# Designing an antibody Fv against a SiaC family protein

The target is a SiaC family regulatory phosphoprotein domain-containing protein from Bacteroidota.

Target sequence: MKSYSVNGTLVSPAVDFNIETRVLEISGYSRPENVRDFYFPLIQWLDDLNVFLVNNRSLNVSIEPFTFKFKFIYFNSSSAKFIYDIIIMLNNFQKDGFPMKIYWYYDADDDELREAGEELSDMANVPFFYVESKRE

Starting Fv, with heavy and light chains each numbered sequentially: VH: QVQLVQSGAEVKKPGASVKVSCKASGYTLTSSYIHWVRQAPGQGLEWMGYIHLRSGRTKYNEKFKGKATMTSDTSASTAYMELSSLRSDDTAVYYCARGKTPLSELDYWGQGTTVTVSS VL: DIVMTQSPSTLSASVGDRVTITCKASQSVIYFLAWYQQKPGKAPKLLISDTDYRHSGVPSRFSGSGSGTEFTLTISSLQPDDFATYFCQQNLNGVATFGQGTKLEIK

This is the structural model for those sequences.
């Protein structure tokens, strides 16, 4: 199972899914021209990770948590669907016995981003840790 | 070409069981969600649940818990649905359909399997 | 559970007509709504997802709109191949619910 990374652009997030550190991160702007082309590989990677962990449960006795960090500056409604899909998949990790801590970052002056995180958390019935970010 | 090919029509008596198969041809469907949807004669579509083909994780419509059992064989790229304790009102066409995510739309459909339950 | 109600149940129309089918949800589904076409004896075919995303190979005369609780499928100029039954579907929270269908018939 290999780590996964994608450089961010003005329209698409940066992705840093690190197996060694168990820190999975998506950050920046999400308004890609083809939202499916951007998000399906991420979803496939998370699916592969879940299957890998399940298939190696007896060999991997450590239950160190994964951390998933949502560090969006902005995301559009088409991206929100896939962000919600990701949240559902992360909850399935927890249901399979693999601890997953979910962090939602927002700037102190961005009430809309904080509220978007709360709405997604409520819709999925999955609790987040909310992290207030400073200016940059 | 990606296709979902289902097993043939079944005629069963009340109280019997039936197992419908859904084989993915083409490739890359082993990471997909296979949904089951039924359509009684002259009726609309009714979602029964899904199975994640590679992990075997399932989600059932509450209406079908205890009636339907969904399983998978990843090595054969095949999903199965077993209906138990059949009754005449289980007569329907049963479709399998593919979704790429838990919430995705159903972009590929099997041809349907007609299950007829008659005494 | 979210109830999806389509109107009309049956619609008679002629080739070249503009037709509109409505789907109402009992509670908000935001944008998570798809439209399917089904011909007799055939499996449904996905036309539109996420309210207005038309899939590859679907003719441009098909369009979707709406948000929240009310959604519309529009066919701008009806063709002979378009006489079928149409279903809407919500997929919020991993639970799918279909509308009861709208049968589009030749007038």
């Amino acid at each position: 199972m290999k780590s996964y990374s994608v450089n961010g652009t003005l329209v698409s997030p940066a992705v840093d899914f690190n197996i060694e550190t168990r820190v999975l991160e998506i950050s920046g702007y999400s308004r890609p021209e083809n939202v499916r082309d951007f998000y399906f590989p991420l979803i496939q990677w998370l699916d592969d990770l879940n299957v890998f962990l399940v298939n190696n449960r007896s060999l991997n006795v450590s239950i160190e948590p994964f951390t998933f960090k949502f560090k969006f500056i902005y995301f559009n409604s088409s991206s929100a669907k896939f962000i919600y899909d990701i949240i559902i998949m992360l909850n399935n990790f927890q249901k399979d016995g693999f601890p997953m801590k979910i962090y939602w970052y927002y700037d102190a002056d961005d009430d809309e981003l904080r509220e978007a995180g709360e709405e997604l958390s409520d819709m999925a019935n999955v609790p987040f840790f909310y992290v207030e970010s400073k200016r940059e | 070409q990606v296709q979902l090919v289902q097993s043939g029509a079944e005629v069963k008596k009340p109280g019997a069981s039936v197992k419908v198969s859904c084989k993915a041809s083409g490739y890359t469907l082993t990471s997909s969600y296979i949904h089951w949807v039924r359509q009684a004669p002259g009726q609309g579509l009714e979602w029964m649940g899904y199975i994640h083909l590679r992990s075997g994780r399932t989600k059932y419509n509450e209406k079908f818990k205890g009636k339907a059992t969904m399983t998978s064989d990843t090595s054969a790229s095949t999903a199965y649905m077993e209906l138990s304790s059949l009754r005449s009102d289980d007569t329907a066409v049963y479709y399998c359909a593919r979704g790429k995510t838990p919430l995705s739309e159903l972009d590929y459909w099997g041809q349907g399997t007609t299950v007829t339950v008659s005494s | 559970d979210i109830v999806m109600t389509q109107s009309p149940s049956t619609l008679s129309a002629s080739v070249g007509d503009r037709v509109t089918i409505t789907c109402k949800a009992s509670q908000s589904v935001i944008y998570f709504l798809a439209w399917y076409q089904q011909k007799p004896g055939k499996a449904p075919k996905l036309l539109i997802s996420d309210t207005d995303y038309r899939h590859s190979g679907v003719p441009s005369r098909f369009s979707g709109s709406g948000s929240g609780t009310e959604f519309t499928l529009t066919i701008s100029s009806l063709q002979p191949d378009d006489f079928a039954t149409y279903f809407c579907q919500q997929n919020l929270n991993g639970v799918a619910t279909f509308g009861q269908g709208t049968k589009l018939e030749i007038k």

Every structure and every shift in binding described here is predicted rather than measured.

1. Q: What happens to binding with heavy L103→F, in CDR-H3? A: Predicted binding decreases. The leucine rests against target Y84 and D85, and its backbone hydrogen-bonds to D85. The variant cannot be placed reliably, so its contacts offer no explanation. The starting design remains the current lead.

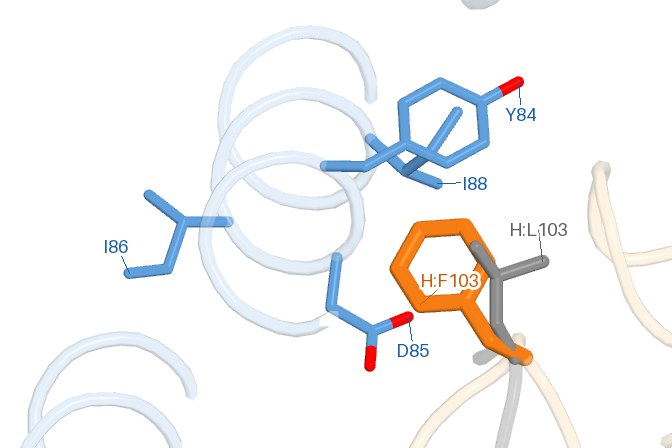
Heavy L103→F laid onto the earlier pose, with the old side chain gray, the new one orange, and target Y84, D85, I86 and I88 blue. The close-ups each come from a single predicted structure, whose polar contacts are dashed; the discussion ignores those that don't recur across predictions.

2. Q: Does light Y31→E, in CDR-L1, push affinity up or down? A: Up, by prediction. The tyrosine lies against target S77, whereas glutamate hydrogen-bonds to it. A carboxylate may suit that small polar residue better than a bulky ring does. The change is carried forward.

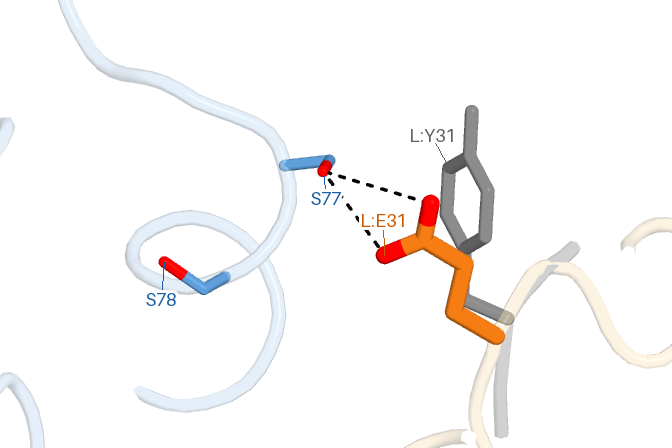
Light Y31→E beside target S77 and S78.

3. Q: What is the verdict on heavy R57→K, in CDR-H2? A: Strongly detrimental to predicted binding. Arginine lies against target N92, hydrogen-bonds to its backbone and forms a salt bridge with target D96. Lysine keeps the charge but yields no dependable pose, so arginine's broader hydrogen-bonding group may matter in this setting. The change is dropped.

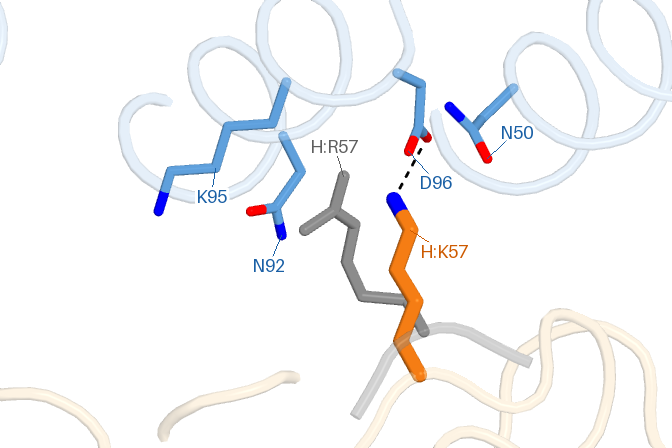
Heavy R57→K near target N50, N92, K95 and D96.

4. Q: What would you expect from heavy R57→K and heavy L103→F together? A: Much weaker binding is predicted. The original residues reach target N92 and D96, and target Y84 and D85, respectively; where their replacements sit is uncertain. Neither change rescues the other, and the current lead stands.

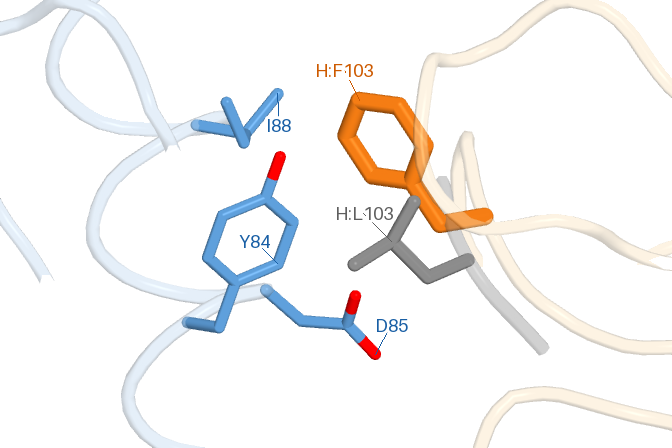
Heavy L103→F with target Y84, D85 and I88.

5. Q: Will light F32→H, in CDR-L1, let the binder engage more strongly? A: Yes, more strongly, as modelled. Phenylalanine contacts target K81 and Y84. Histidine keeps K81 and meets target D85 with a hydrogen bond, suggesting that a polar ring suits this charged patch. Light I30 also gains contact with target Y84. The change is kept, although heavy R54 loses its salt bridge to target D47, heavy R57 its packing against target N92, and heavy T101 its hydrogen bond to target D85.

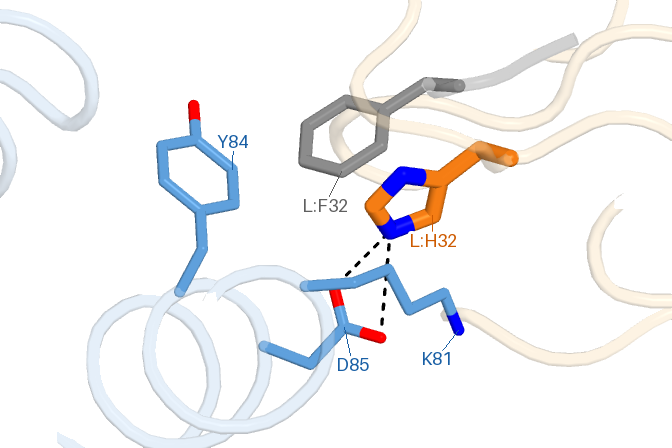
Light F32→H among target K81, Y84 and D85.

6. Q: What happens if we introduce light N93→Y, in CDR-L3? A: Computed binding decreases sharply. Asparagine hydrogen-bonds to target Y84, while tyrosine only grazes target Y84 and M123. The larger residue seems to give up a polar bond for little packing, so asparagine stays.

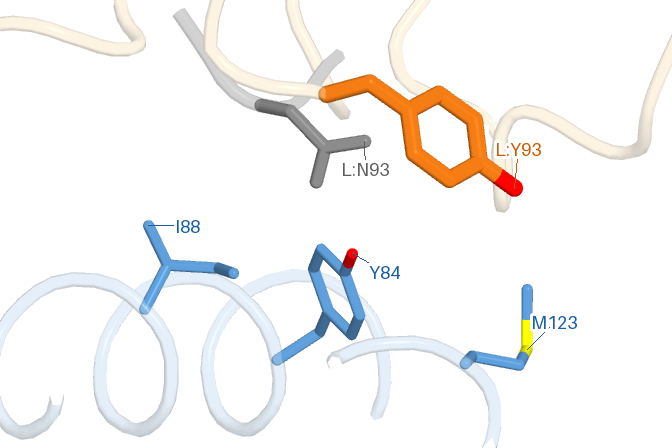
Light N93→Y near target Y84, I88 and M123.

7. Q: Which way does light Y53→D, in CDR-L2, move affinity? A: Far down, in the prediction. Tyrosine lies against target R36; aspartate forms a salt bridge with it, and heavy H52 gains contact with target D47. A ring against this arginine may be worth more than extra charge, especially as light D50 already pairs with it. Tyrosine is retained.

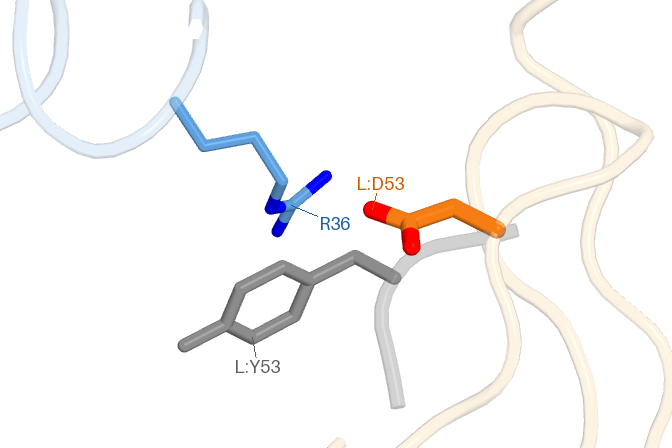
Light Y53→D beside target R36.

8. Q: Your verdict on light I30→Y, in CDR-L1? A: Very detrimental, as computed. Isoleucine touches target Y84 and M123, but tyrosine keeps only M123. The compact, branched side chain probably fits this hydrophobic patch better, and it stays.

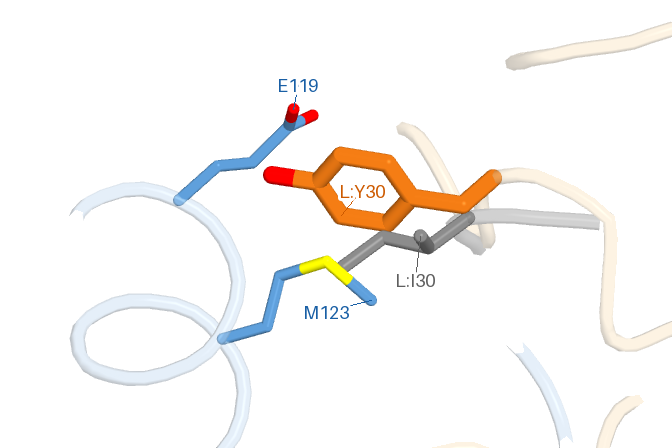
Light I30→Y near target E119 and M123, with the old binder laid onto the new pose.

9. Q: What, if anything, should heavy R57→H do to binding? A: It is predicted to weaken it greatly. In the current lead, arginine hydrogen-bonds to target N50 and forms a salt bridge with target D96. Histidine manages only a hydrogen bond to D96, perhaps because it is shorter and mostly uncharged. Light N93 also loses its bond to target Y84, though light S49 gains one to target R36. The change is discarded.

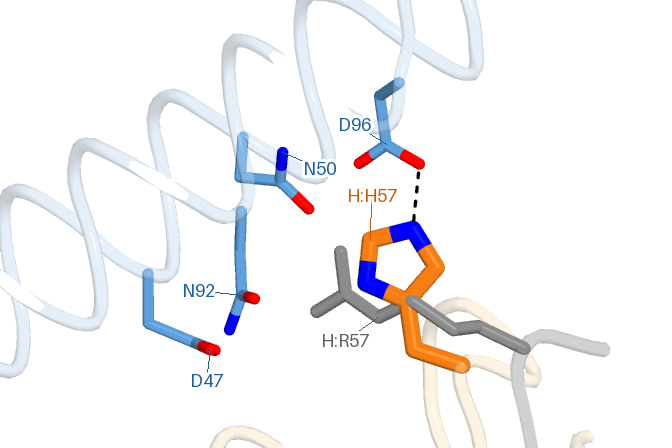
Heavy R57→H with target D47, N50, N92 and D96.

10. Q: Will heavy S31→K, in CDR-H1, give a stronger hold? A: No, the predicted hold is about the same. Serine skims target Q44, D47 and D48, and lysine skims only Q44. The added charge forms no salt bridge despite the nearby acids. The current lead is unchanged.

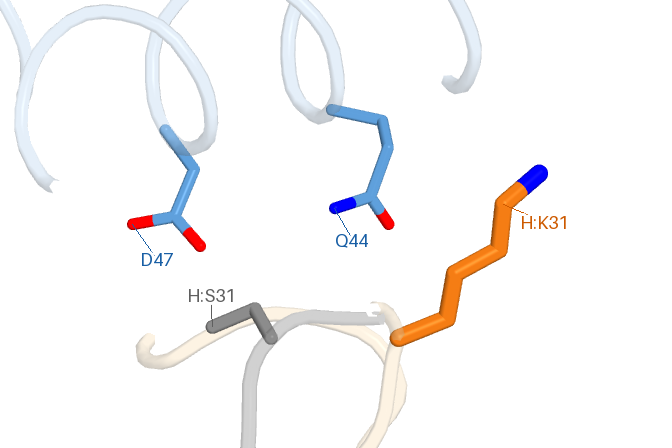
Heavy S31→K near target Q44 and D47.

11. Q: What happens when heavy R54→K, in CDR-H2, comes with heavy L103→F? A: Predicted binding increases. The arginine only brushes target V51, and lysine makes no lasting contact. Phenylalanine sits against target D85, I88 and M89, as leucine does by this stage. The ring may fill that largely hydrophobic site better, yet it fared worse alone in trial 1, and neither change can be credited separately. Both are carried forward.

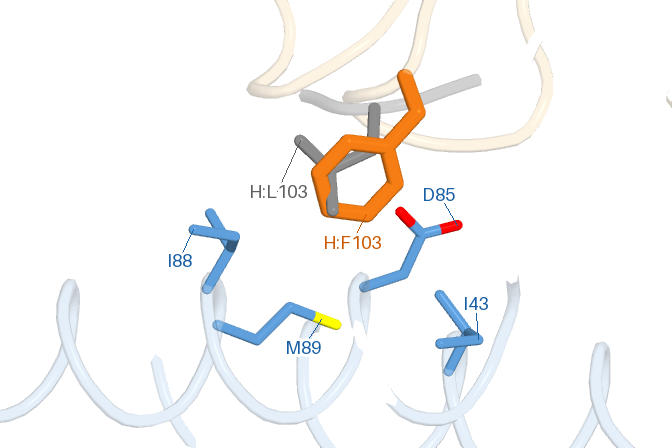
Heavy L103→F among target I43, D85, I88 and M89.

12. Q: Do heavy H52→Y, in CDR-H2, and light Y53→F send affinity up or down? A: Down, as modelled. At heavy 52, a faint touch on target D47 and V51 becomes firmer packing. Light F53 still lies against target R36, while light E31 loses contact with target K81. These contacts do not show which change is responsible, and neither is kept.

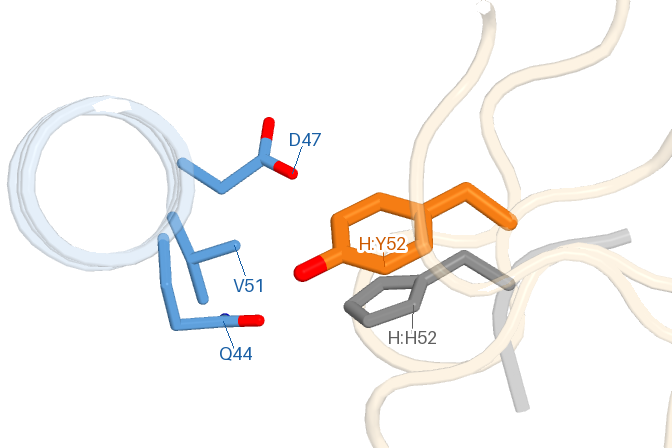
Heavy H52→Y beside target Q44, D47 and V51.

13. Q: What is the verdict on heavy H52→Y with light D50→T, in CDR-L2? A: Detrimental, by prediction. Threonine still touches target K81 but loses aspartate's salt bridges to target R36 and K81. Heavy Y52 settles against target D47, and heavy K54 gains a salt bridge to target D48. Losing the acid is a plausible cost, though heavy H52→Y also appears in the previous setback. Both changes are dropped.

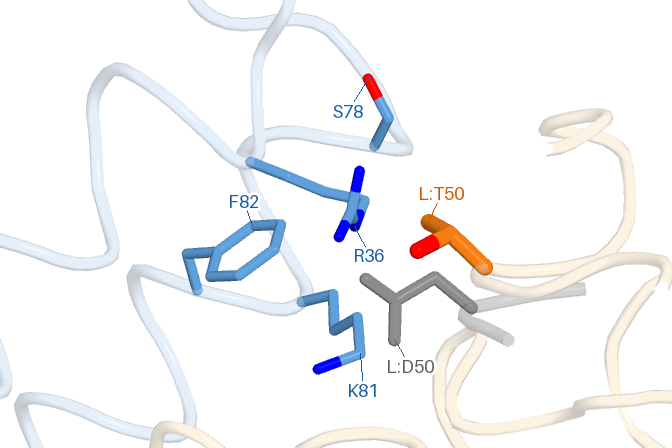
Light D50→T with target R36, S78, K81 and F82.

14. Q: What would you expect of heavy F103→N with light H32→W? A: Weaker binding is computed. Asparagine trades contact with target I88 and M89 for target Y84 and a hydrogen bond to D85. Tryptophan spreads over target A80, K81, Y84 and M123 but lacks histidine's bond to D85. The pose shifts: heavy Y33 leaves target D47 and light I30 leaves target Y84, while CDR-H2 gains contacts. With so much moving, the cause is unclear. The current lead stands.

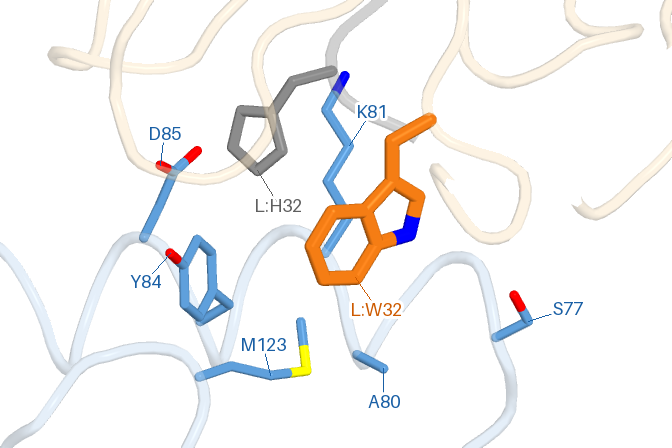
Light H32→W among target A80, K81, Y84, D85 and M123.

15. Q: Will heavy R57→K plus heavy T101→V, in CDR-H3, engage the target more strongly? A: No, about as strongly, in the prediction. The arginine now pairs with target D47, whereas lysine pairs with target D96. Valine keeps threonine's contacts with target F40 and I43 and adds Q44. Given trial 3, either lysine is better tolerated in this background or valine offsets its cost. Neither is adopted.

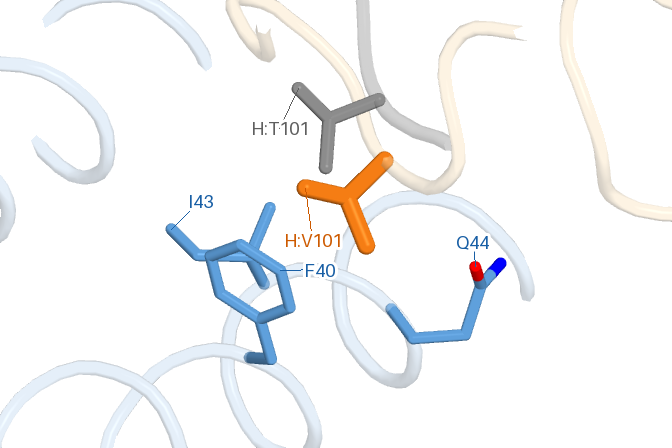
Heavy T101→V beside target F40, I43 and Q44.

16. Q: What happens to binding with heavy P102→T, in CDR-H3? A: Modelled binding decreases. Both residues merely graze target D47, so contacts do not explain the result. Proline may help by restraining the loop's shape, and it stays.

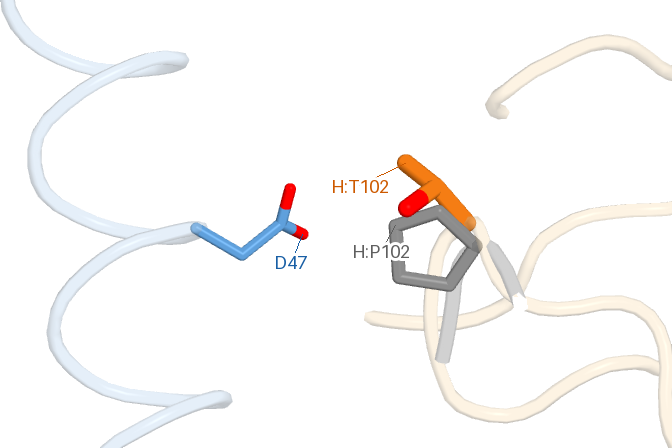
Heavy P102→T near target D47.

17. Q: Does light E31→W push affinity up or down? A: Steeply down, as predicted. Glutamate now rests against target K81, while tryptophan covers target A80, K81, Y84 and M123. Its neighbours rearrange: light H32 and D50 lose their packing against K81, and D50 exchanges its salt bridge there for a backbone hydrogen bond. Although light D52 gains a salt bridge to K81, the bulky ring appears to disturb more than it adds. Glutamate is kept.

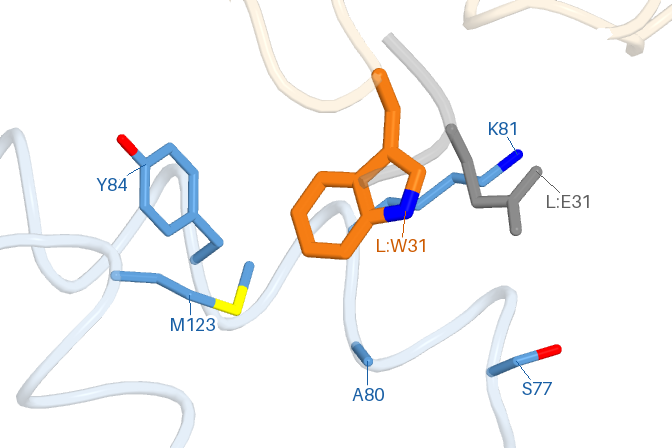
Light E31→W among target S77, A80, K81, Y84 and M123.

The best design comes from trial 11 and carries light Y31→E, light F32→H, heavy R54→K and heavy L103→F. It is predicted to bind far better than the start, with a confidently modelled interface.

Final sequence: VH: QVQLVQSGAEVKKPGASVKVSCKASGYTLTSSYIHWVRQAPGQGLEWMGYIHLKSGRTKYNEKFKGKATMTSDTSASTAYMELSSLRSDDTAVYYCARGKTPFSELDYWGQGTTVTVSS VL: DIVMTQSPSTLSASVGDRVTITCKASQSVIEHLAWYQQKPGKAPKLLISDTDYRHSGVPSRFSGSGSGTEFTLTISSLQPDDFATYFCQQNLNGVATFGQGTKLEIK

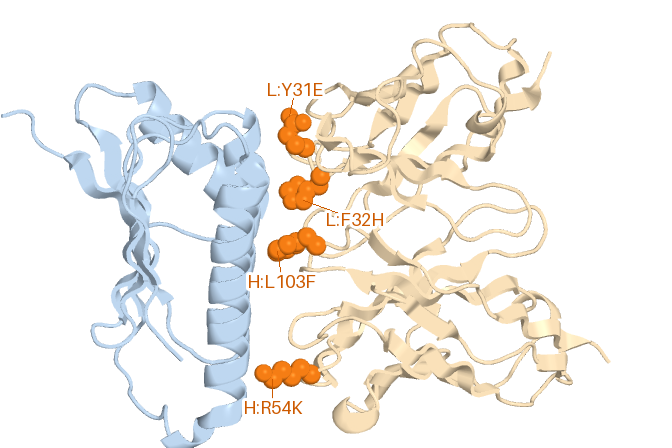
The whole final complex, with the target pale blue, the binder pale orange and side chains that differ from the start as orange spheres.

What does this target want from a binder? Around its basic R36 and K81, the predictions favor acids at light 31, light 50 and heavy 105, with tyrosine at light 53 against R36. They favor a small polar ring at light 32, where histidine bonds to target D85. Target Y84 is held by light I30, L92 and the hydrogen-bonding N93.

On the heavy chain, the predictions favor a small branched residue at 101 against target F40 and I43, proline at 102, and a hydrophobic residue at 103 against target I88 and M89, with phenylalanine succeeding only alongside other changes. Heavy Y33 and R57 meet target D47, and arginine is the most dependable residue tried at 57.

The predictions argue against large aromatics at light 30, 31 and 93, aspartate at light 53, and histidine at heavy 57. A new salt bridge or a broader contact can still accompany weaker predicted binding when it displaces an existing interaction.